# Supplementary Note: Substitutions in a Nanobody Directed at an Anti-Sigma Factor Antagonist

The target was an anti-sigma factor antagonist from Actinophytocola sp., possibly a single domain of it.

Target sequence: MERVLLDLAQEMVGDAVVVRAAGEIDLVSAPEFRSHLERACAHATPPEHVVADLTGVSFLGSAGLSVLLDIDERCRNRHTPLRVVATSPGTVRPLQVTGLDRVLNVVASLTEVPRPR

Starting nanobody, 119 residues, numbered sequentially along the chain as the target is: QVQLQESGGGLVQAGGSLRLSCAASGITVSGNLVAWYRQTPGKQRERIAIILVVGITKYVDSVKGRFTISRDDAKNTMYLQMNSLIPEDTAVYYCNLYARIGGINEQFWGRGTQVTVSS

Here is the predicted structure of the unmutated complex.
């Protein structure tokens, strides 16, 4: 039937609501990715923040990039900013090529301090 | 010094159109991300349109299909074409540029231009 392209989990790590993703974020899986991030954004309350942990993601397509951009705006409006953990070429390259690494707070690990504006 | 200067705001009747311009100096629009934000009294500034480095555009739902963001790299200027304006579009509009300078992400802002849409 339908194959599972993306595994998602949510957990609290200190002041962060972390959504861990593993697999591929494409047109098919992006709706579930969005749903988990929307739930995480709704759950977080200041001074908490939301983390999209893409360490396990092998492919980040345009649909996934759109999700991150939309969630970034939503989280900022709630004062619970979004961080994106991206380490692999499958996530770092799309962020760099599109320039979204200049809009999103992209970090190499959960322990990096976000850059305030 | 980096400076962004908006122009083209004003009063317009509902259903009308405006074209906003934002001239950049001290930094190029080419190779950076450019965006338009707007702010209504009592609300936070929101990003309504953005052009990514490779030319992909994104819009918030409330303006999709009515607004068009563009840029002219030769003139070092970005634009927002606003069609089918409604009173809810009344706001101060800001141009914004995202750059990475010395490994650090920076945003540069214009001073804003008022758009008022009368019914």
């Amino acid at each position: 039937m339908e194959r599972v392209l993306l595994d998602l989990a949510q957990e609290m790590v200190g002041d962060a609501v972390v959504v861990r993703a593993a697999g591929e974020i494409d047109l098919v899986s992006a709706p579930e990715f969005r749903s988990h991030l929307e739930r995480a954004c709704a759950h977080a309350t200041p001074p908490e923040h939301v983390v999209a942990d893409l360490t396990g993601v092998s492919f980040l397509g345009s649909a996934g990039l759109s999700v991150l951009l939309d969630i970034d705006e939503r989280c900022r409006n709630r004062h619970t900013p979004l961080r994106v953990v991206a380490t692999s070429p499958g996530t770092v390259r799309p962020l760099q090529v599109t320039g979204l690494d200049r809009v999103l707070n992209v970090v190499a690990s959960l322990t990096e301090v976000p850059r305030p504006r | 010094q980096v400076q962004l200067q908006e122009s083209g705001g004003g009063l317009v009747q509902a259903g009308g159109s405006l074209r906003l311009s934002c001239a950049a100096s001290g930094i190029t629009v080419s190779g950076n991300l450019v965006a338009w934000y707007r702010q209504t009294p009592g609300k936070q500034r929101e990003r309504i349109a953005i052009i990514l480095v490779v030319g992909i555009t994104k819009y918030v739902d409330s303006v999709k299909g009515r607004f068009t963001i563009s840029r002219d790299d030769a003139k070092n200027t970005m634009y927002l074409q606003m069609n089918s304006l409604i009173p809810e579009d009344t706001a101060v509009y800001y141009c914004n540029l995202y750059a990475r300078i010395g490994g650090i992400n920076e945003q540069f802002w214009g001073r804003g231009t008022q758009v008022t849409v009368s019914s």

Binding was never measured here; every structure and every effect described below was computed by a structure prediction model.

## CDR3 and CDR2 along Val97 to Arg102

Affinity annotation (Arg100Pro, in CDR3): a predicted decline from the parent sequence. The parent's Arg100 lay against the target's Arg102. The model could not place Pro100 with confidence, so no replacement contact can be described. The lost contact paired two positive charges, yet removing one did not help. Possibly the long arginine side chain offered useful contact that the shorter, more rigid proline could not. Arg100 was retained.

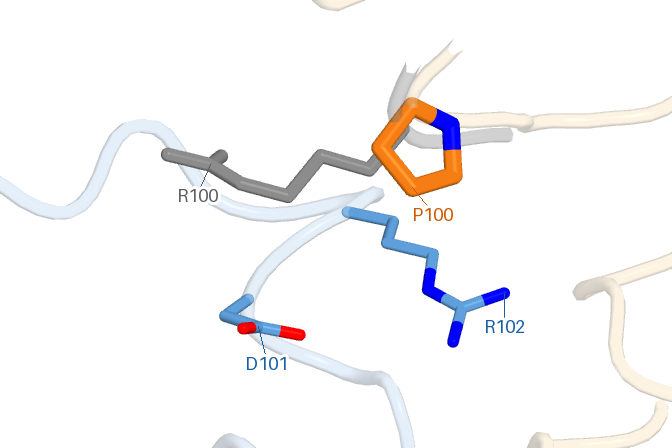
Close-up of Arg100Pro laid onto the earlier design's pose, with the old side chain in gray, the new one in orange and the target's Asp101 and Arg102 in blue. These views use one predicted model apiece and draw its polar contacts as dashes; the description keeps to bonds found in a majority of the models.

The Val54Ile variant's engagement with the target, altered in CDR2, was predicted to remain about as it was. Val54 of the binder touched the target's Val97, and Ile54 did the same. Elsewhere, the binder's Gln44 gained a hydrogen bond to the backbone of the target's Asn77, without a visible benefit overall. The likely reading is that one oily side chain had replaced another and the extra bulk found nothing new to touch. The parent sequence stayed unchanged.

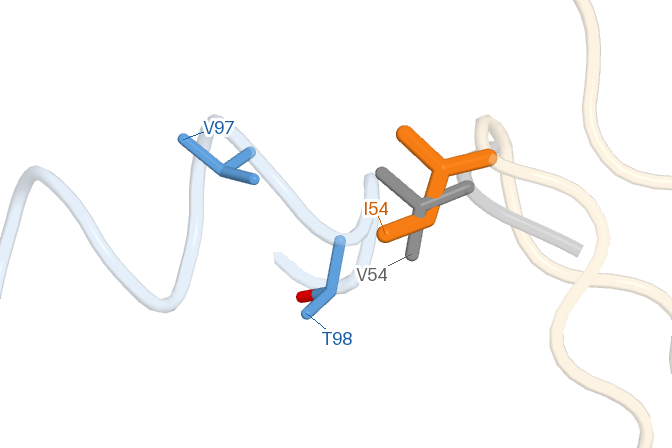
Close-up of Val54Ile, with the target's Val97 and Thr98 drawn.

The binder with Val54Thr, at the same CDR2 position, was expected to bind the target more avidly than the parent sequence. Thr54 kept the contact with the target's Val97 and added one with its Thr98. Threonine is close to valine in size but carries a hydroxyl group, so a little polarity probably suited a site where an oily residue adjoins a polar one. Val54Thr was carried forward, and the mutants that follow were built on it.

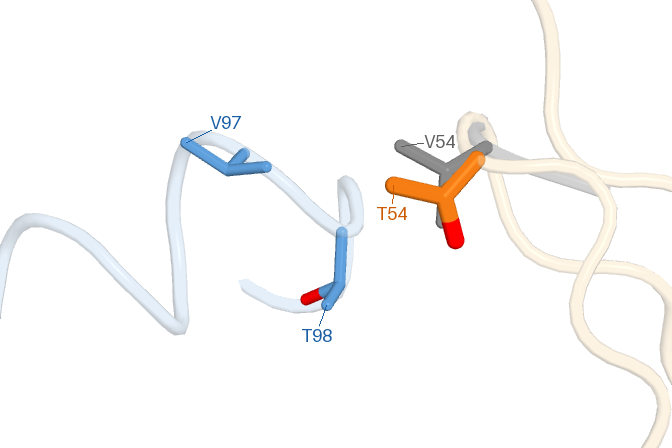
Close-up of Val54Thr beside the target's Val97 and Thr98.

## CDR3 and CDR1 facing Gly99 to Leu104

Affinity annotation (Asn105Trp, in CDR3): a large predicted decline from the parent sequence. The side chain of Asn105 had formed a hydrogen bond to the backbone of the target's Asp101 and had also rested against Arg102. With tryptophan, the model offered no dependable placement. The new side chain was far larger and could not readily stand in for asparagine's polar amide, which may account for the loss. Asn105 stayed in place.

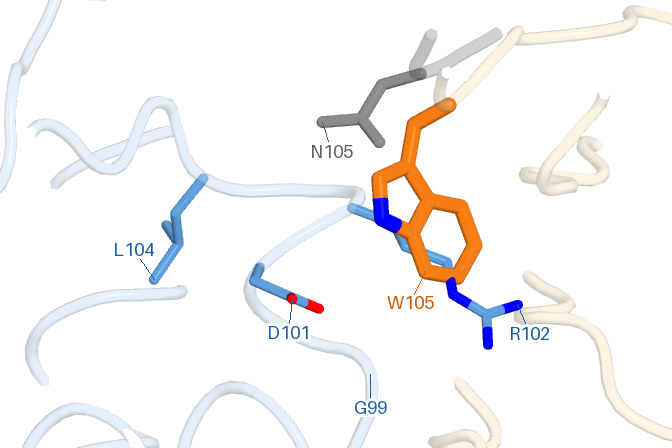
Close-up of Asn105Trp laid onto the earlier design's pose, with the target's Gly99, Asp101, Arg102 and Leu104 drawn.

The Leu33His variant's engagement with the target, altered in CDR1, was predicted to fade badly. Leu33 of the binder had been in contact with the target's Gly99 and Arg102. His33 was not positioned reliably, so its own contacts are unknown. Histidine is polar and can carry positive charge, which was probably a poor exchange for an oily side chain next to an arginine. The parent sequence kept Leu33.

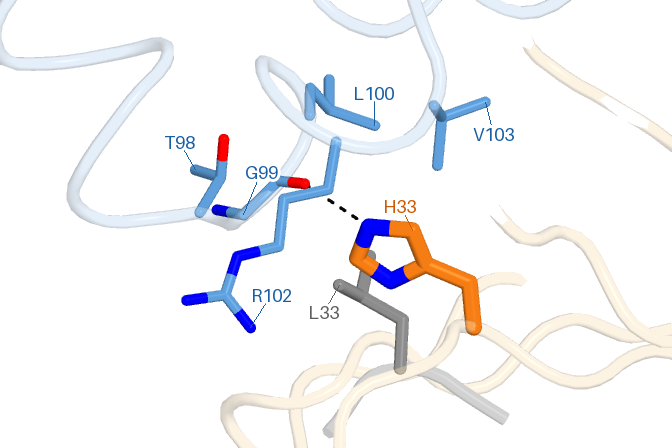
Close-up of Leu33His, with the target's Thr98, Gly99, Leu100, Arg102 and Val103 drawn.

The binder with Asn105Thr, back in CDR3, was predicted to bind the target less avidly than the parent sequence. Thr105 still touched the target's Arg102, but the hydrogen bond from the Asn105 side chain to the backbone of Asp101 was gone. The binder's Arg100 also lost its contact with Arg102. Losing the hydrogen bond is the likeliest reason for the decline, though the change at Arg100 may have contributed. The substitution was not kept.

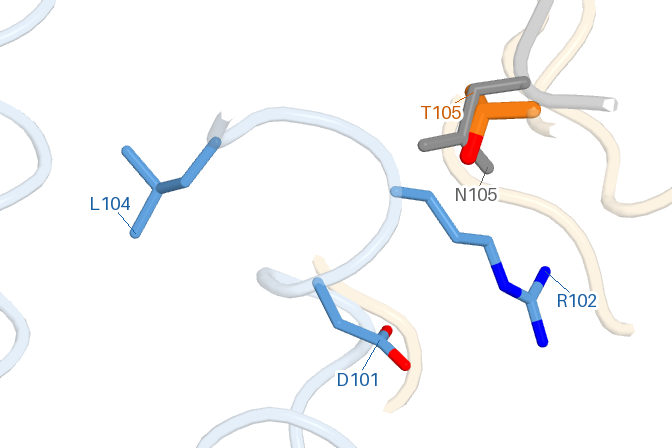
Close-up of Asn105Thr, with the target's Asp101, Arg102 and Leu104 drawn.

Affinity annotation (Tyr98Asn, in CDR3): a predicted decline from the parent sequence. Tyr98 of the binder had lain against the target's Arg102 and Val103, whereas Asn98 made only slight contact with either. A new contact between the binder's Lys58 and the target's Ser66 did not make up for this. Asparagine is smaller and lacks the aromatic ring, so it presumably covered less of the arginine and valine. Tyr98 remained in the parent sequence.

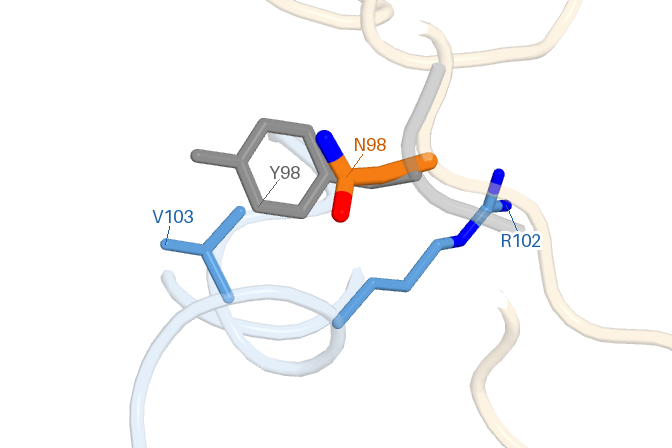
Close-up of Tyr98Asn near the target's Arg102 and Val103.

## CDR2 and CDR3 between Leu69 and Val103

The Thr54Tyr variant's engagement with the target, altered at the CDR2 position already changed from valine, was predicted to weaken. Tyr54 held on to the target's Val97 but gave up the contact with Thr98 that Thr54 had made. The much larger aromatic side chain therefore brought no added contact here, and its bulk was probably a poor fit. Thr54 was kept.

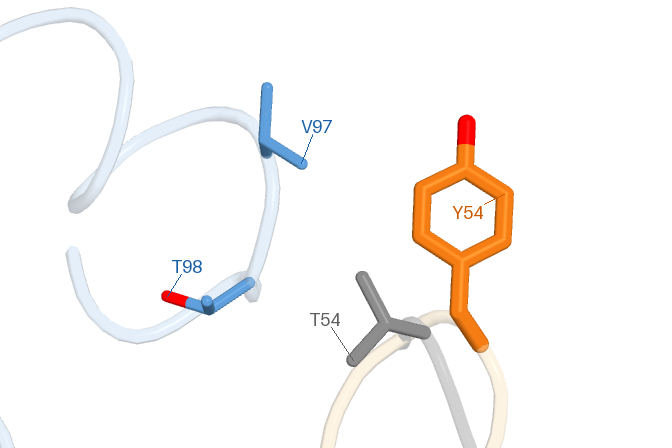
Close-up of Thr54Tyr, with the target's Val97 and Thr98 drawn.

The binder with Tyr98Asp, in CDR3, was predicted to bind the target far less avidly than the parent sequence. A negative charge might have been expected to suit the target's Arg102, which Tyr98 touched along with Val103. Instead, the model gave no reliable placement for Asp98. A plausible reason is that a small charged group could not replace the aromatic surface and was ill suited to the oily Val103. The parent sequence was left as it stood.

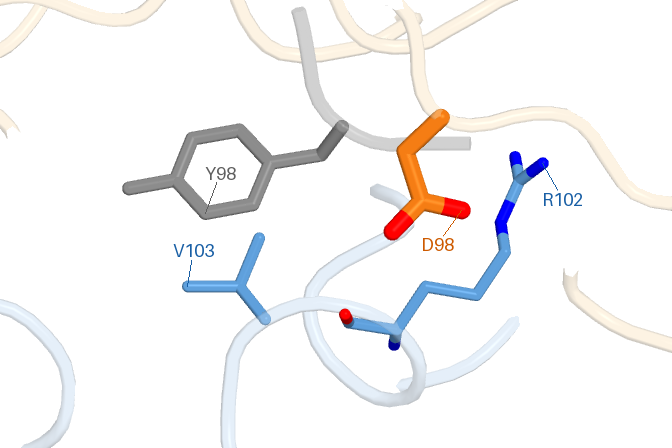
Close-up of Tyr98Asp, with the target's Arg102 and Val103 drawn.

Affinity annotation (Ile50Leu, in CDR2): a large predicted decline from the parent sequence. Ile50 of the binder had made only marginal contact with the target's Leu69 and Val103, and Leu50 could not be placed with confidence. The two side chains are equally oily and nearly equal in size, differing mainly in where they branch. The recorded contacts do not explain so large an effect. Ile50 was retained.

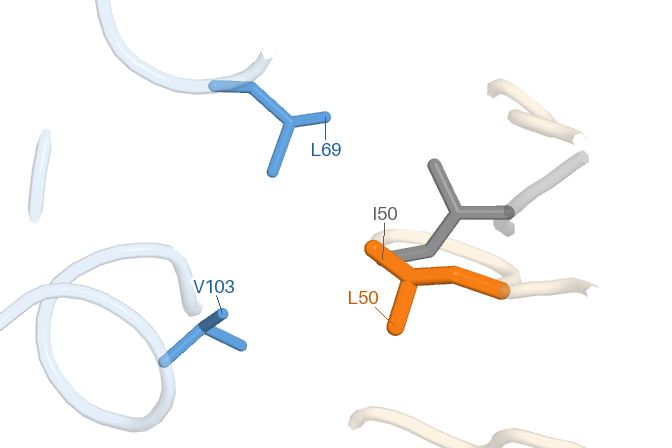
Close-up of Ile50Leu, with the target's Leu69 and Val103 drawn.

The Tyr98Trp variant's engagement with the target, altered in CDR3, was predicted to fade. Trp98 stayed against the target's Val103 but no longer touched Arg102, which Tyr98 had also covered. An aromatic ring was thus present in both versions, and aromaticity alone was evidently not enough in the model. The larger tryptophan probably fitted less well beside the arginine. The substitution was set aside.

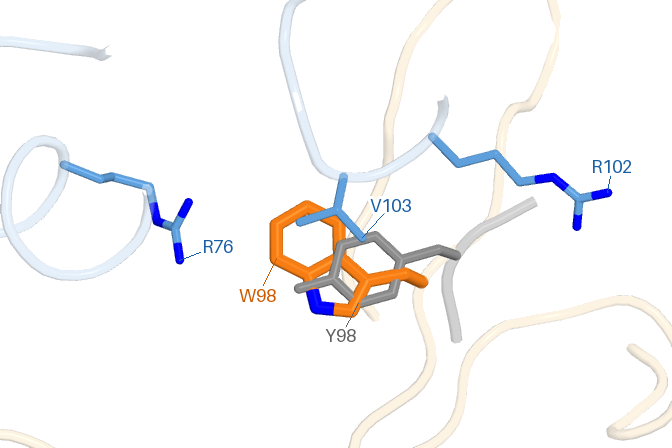
Close-up of Tyr98Trp, with the target's Arg76, Arg102 and Val103 drawn.

The binder with Asn105Ser, in CDR3, was predicted to bind the target less avidly than the parent sequence. Asn105 had supplied a side-chain hydrogen bond to the backbone of the target's Asp101 and a contact with Arg102. Ser105 had only faint contact with both. Serine is polar too, but smaller, and probably too short to do the same work. Asn105 was kept.

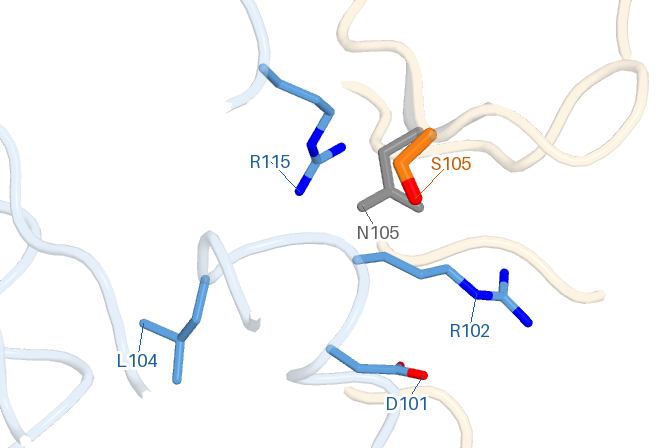
Close-up of Asn105Ser, with the target's Asp101, Arg102, Leu104 and Arg115 drawn.

## CDR1 and CDR3 around Arg102 and Val103

Affinity annotation (Leu33Ile, in CDR1): no clear predicted departure from the parent sequence. Ile33 kept the contact with the target's Gly99 and exchanged Arg102 for Val103. Elsewhere, the binder's Ile50 came to rest on the target's Leu69, and its Lys58 formed a salt bridge with Asp70. These apparent gains brought no overall advantage. A similarly sized, equally oily side chain was probably just an adequate substitute. Leu33 was left in the parent sequence.

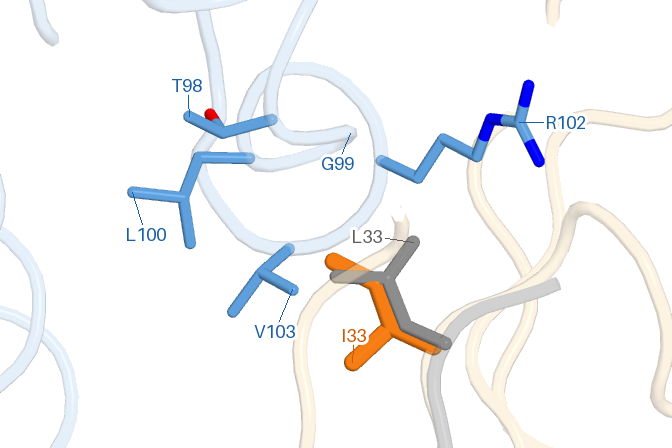
Close-up of Leu33Ile, with the target's Thr98, Gly99, Leu100, Arg102 and Val103 drawn.

The Asn105Gly variant's engagement with the target, altered in CDR3, was predicted to fall away sharply. Glycine has no side chain to make the hydrogen bond that Asn105 formed with the backbone of the target's Asp101, and nothing with which to cover Arg102. The model did not place Gly105 with confidence. Loss of the polar side chain is the simplest explanation, and the parent sequence went forward unaltered.

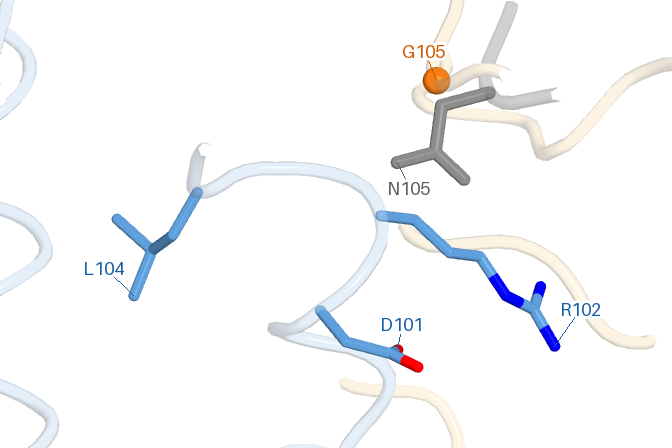
Close-up of Asn105Gly, with the target's Asp101, Arg102 and Leu104 drawn.

The binder with Tyr98Leu, in CDR3, was predicted to bind the target far less avidly than the parent sequence. Leucine could in principle have suited the target's Val103, one of the two residues Tyr98 touched, but no confident placement emerged. Leucine has neither the aromatic ring nor the hydroxyl group of tyrosine, and was probably a weaker partner for the neighboring Arg102. Tyr98 stayed.

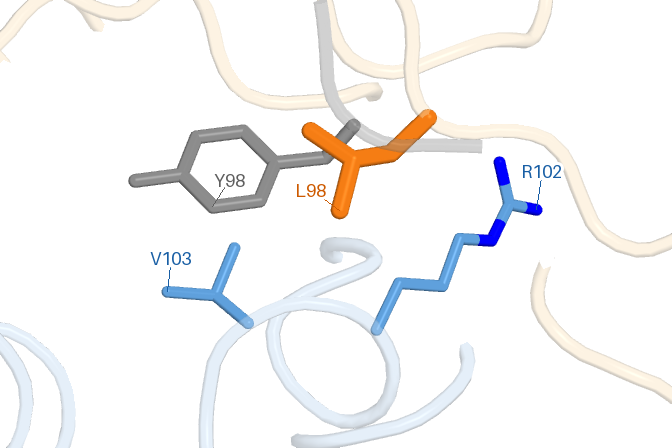
Close-up of Tyr98Leu near the target's Arg102 and Val103.

## CDR2 and CDR1 from Ser66 to Val103

Affinity annotation (Lys58Asn, in CDR2): a predicted improvement over the parent sequence. Lys58 had formed a hydrogen bond to the target's Ser66 and lain against Leu69. Asn58 kept Leu69 and formed its hydrogen bond with Asp70 instead. The binder's Ile50 gained contact with Leu69, while its Leu52 lost Leu100. Contacts were exchanged more than added, but a shorter, uncharged polar side chain probably sat more comfortably beside both the oily Leu69 and the polar Asp70. Lys58Asn joined Val54Thr in the parent sequence.

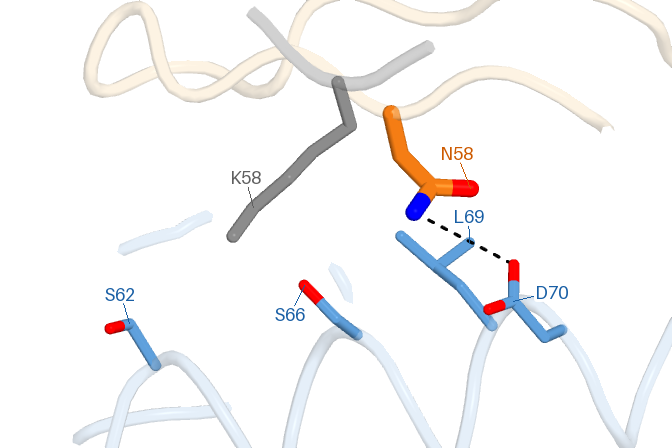
Close-up of Lys58Asn, with the target's Ser62, Ser66, Leu69 and Asp70 drawn.

The Asn32Asp variant's engagement with the target, altered in CDR1, was predicted to fade. Asn32 had formed a hydrogen bond to the target's Arg102, and Asp32 replaced it with a salt bridge. Pairing opposite charges looks favorable on paper, and the contacts do not show why the mutant fared worse. Asn32 was retained.

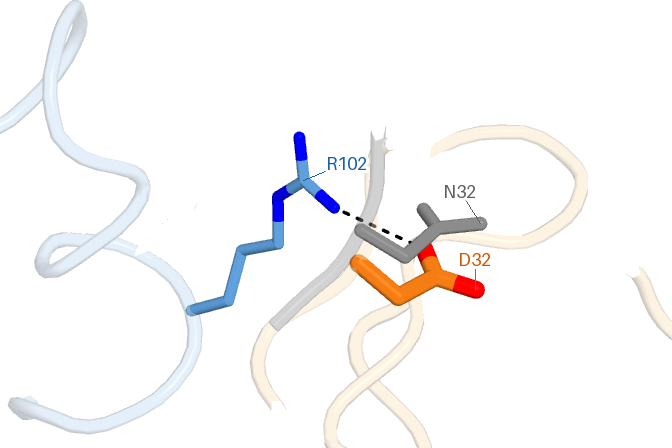
Close-up of Asn32Asp beside the target's Arg102.

The binder with Leu52Tyr, in CDR2, was predicted to bind the target far less avidly than the parent sequence. Leu52 had touched the target's Leu69 and Thr98; Tyr52 touched Thr98 and Leu100. The binder's Leu33 gained Val103, and its Tyr37 gained both a hydrogen bond and contact with Glu73. Against this, Gln44 lost its hydrogen bond to His79, and Arg47 lost two, one to the backbone of Leu69 and one from its own backbone to Glu73. The bulkier tyrosine probably disturbed this framework network. Leu52 was kept.

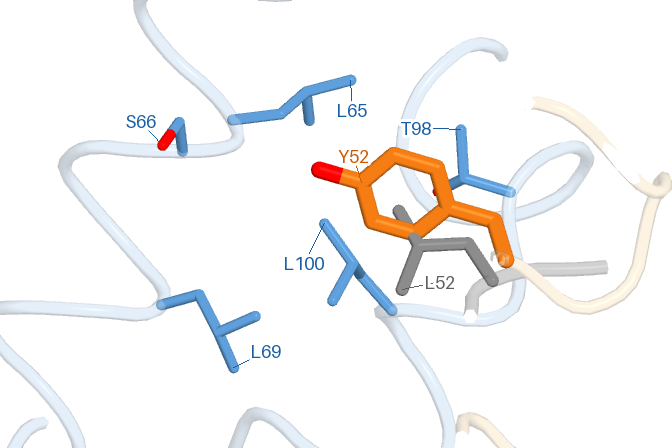
Close-up of Leu52Tyr, with the target's Leu65, Ser66, Leu69, Thr98 and Leu100 drawn.

Affinity annotation (Leu33Pro, in CDR1): a large predicted improvement over the parent sequence. Pro33 kept the target's Gly99 and met Val103 in place of Arg102. The binder's Ile50 also gained contact with Val103, while its Arg47 lost a salt bridge with Glu73. Proline is compact, nonpolar and rigid, which may have suited this spot. However, Ile33 had touched the same two target residues without benefit, so the contacts alone do not explain the size of the gain. Leu33Pro was added to the parent sequence.

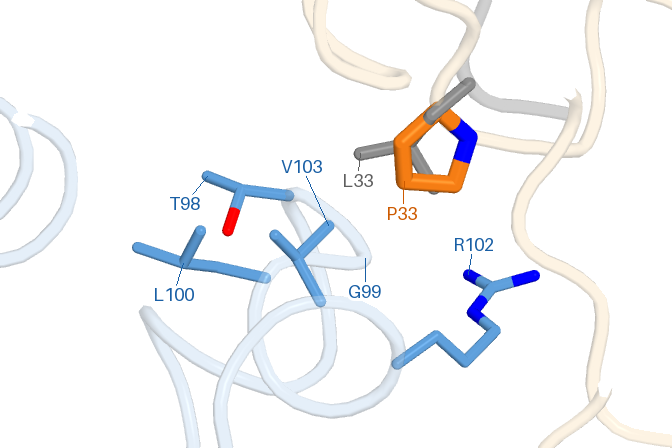
Close-up of Leu33Pro, with the target's Thr98, Gly99, Leu100, Arg102 and Val103 drawn.

## The final sequence

The best design overall combined Val54Thr, Lys58Asn and Leu33Pro. It was predicted to bind far better than the starting nanobody, and the model placed its interface with confidence.

Final nanobody sequence: QVQLQESGGGLVQAGGSLRLSCAASGITVSGNPVAWYRQTPGKQRERIAIILVTGITNYVDSVKGRFTISRDDAKNTMYLQMNSLIPEDTAVYYCNLYARIGGINEQFWGRGTQVTVSS

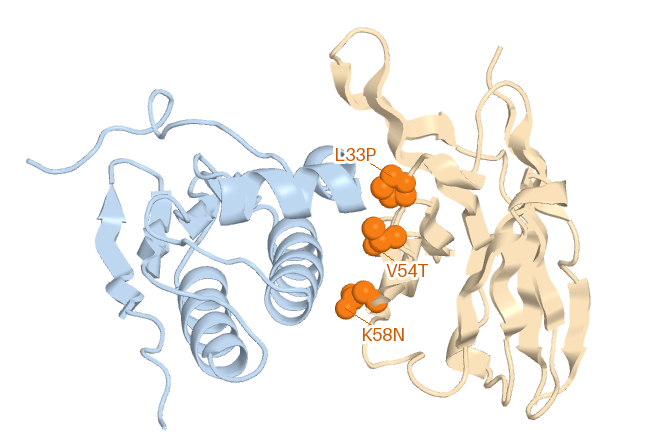
The whole final complex, with the target in pale blue, the binder in pale orange and the side chains that differ from the start as orange spheres.

## What this target wants from a binder

The predictions favored a binder that covers the target's Val97 to Val103 with all three CDRs while its framework reaches the neighboring helix residues.

In CDR3, position 98 favored tyrosine: asparagine, aspartate, tryptophan and leucine all fared worse, so neither an aromatic ring nor oiliness alone sufficed. Position 105 favored asparagine, whose side chain bonded to the backbone of Asp101; threonine, serine, glycine and tryptophan all lost ground. Arginine was preferred to proline at position 100.

In CDR2, position 54 favored small, mildly polar threonine, with isoleucine no better than valine and tyrosine worse than threonine. Position 58 favored asparagine over lysine, facing Leu69 and Asp70. Positions 50 and 52 favored the original isoleucine and leucine, though each was tested with only one alternative.

In CDR1, position 33 favored a nonpolar residue, proline above all, while histidine did poorly. Proline was tested after Lys58Asn had been adopted, so its advantage may depend partly on that background. Its failure at position 100 also shows that its value depended on location. Asparagine was preferred at position 32.

The framework residues Gln44 and Arg47 were never varied. Their predicted bonds to His79, Leu69, Asp72 and Glu73 seem worth preserving, since the mutant that lost several of them fared much worse, although its own substitution may also have been to blame.

The main things to avoid were bulky aromatic residues at positions 52, 54 and 105, and added negative charge at positions 32 and 98. Although Arg102 is positively charged, the predictions favored neutral polar and aromatic partners there over acidic ones.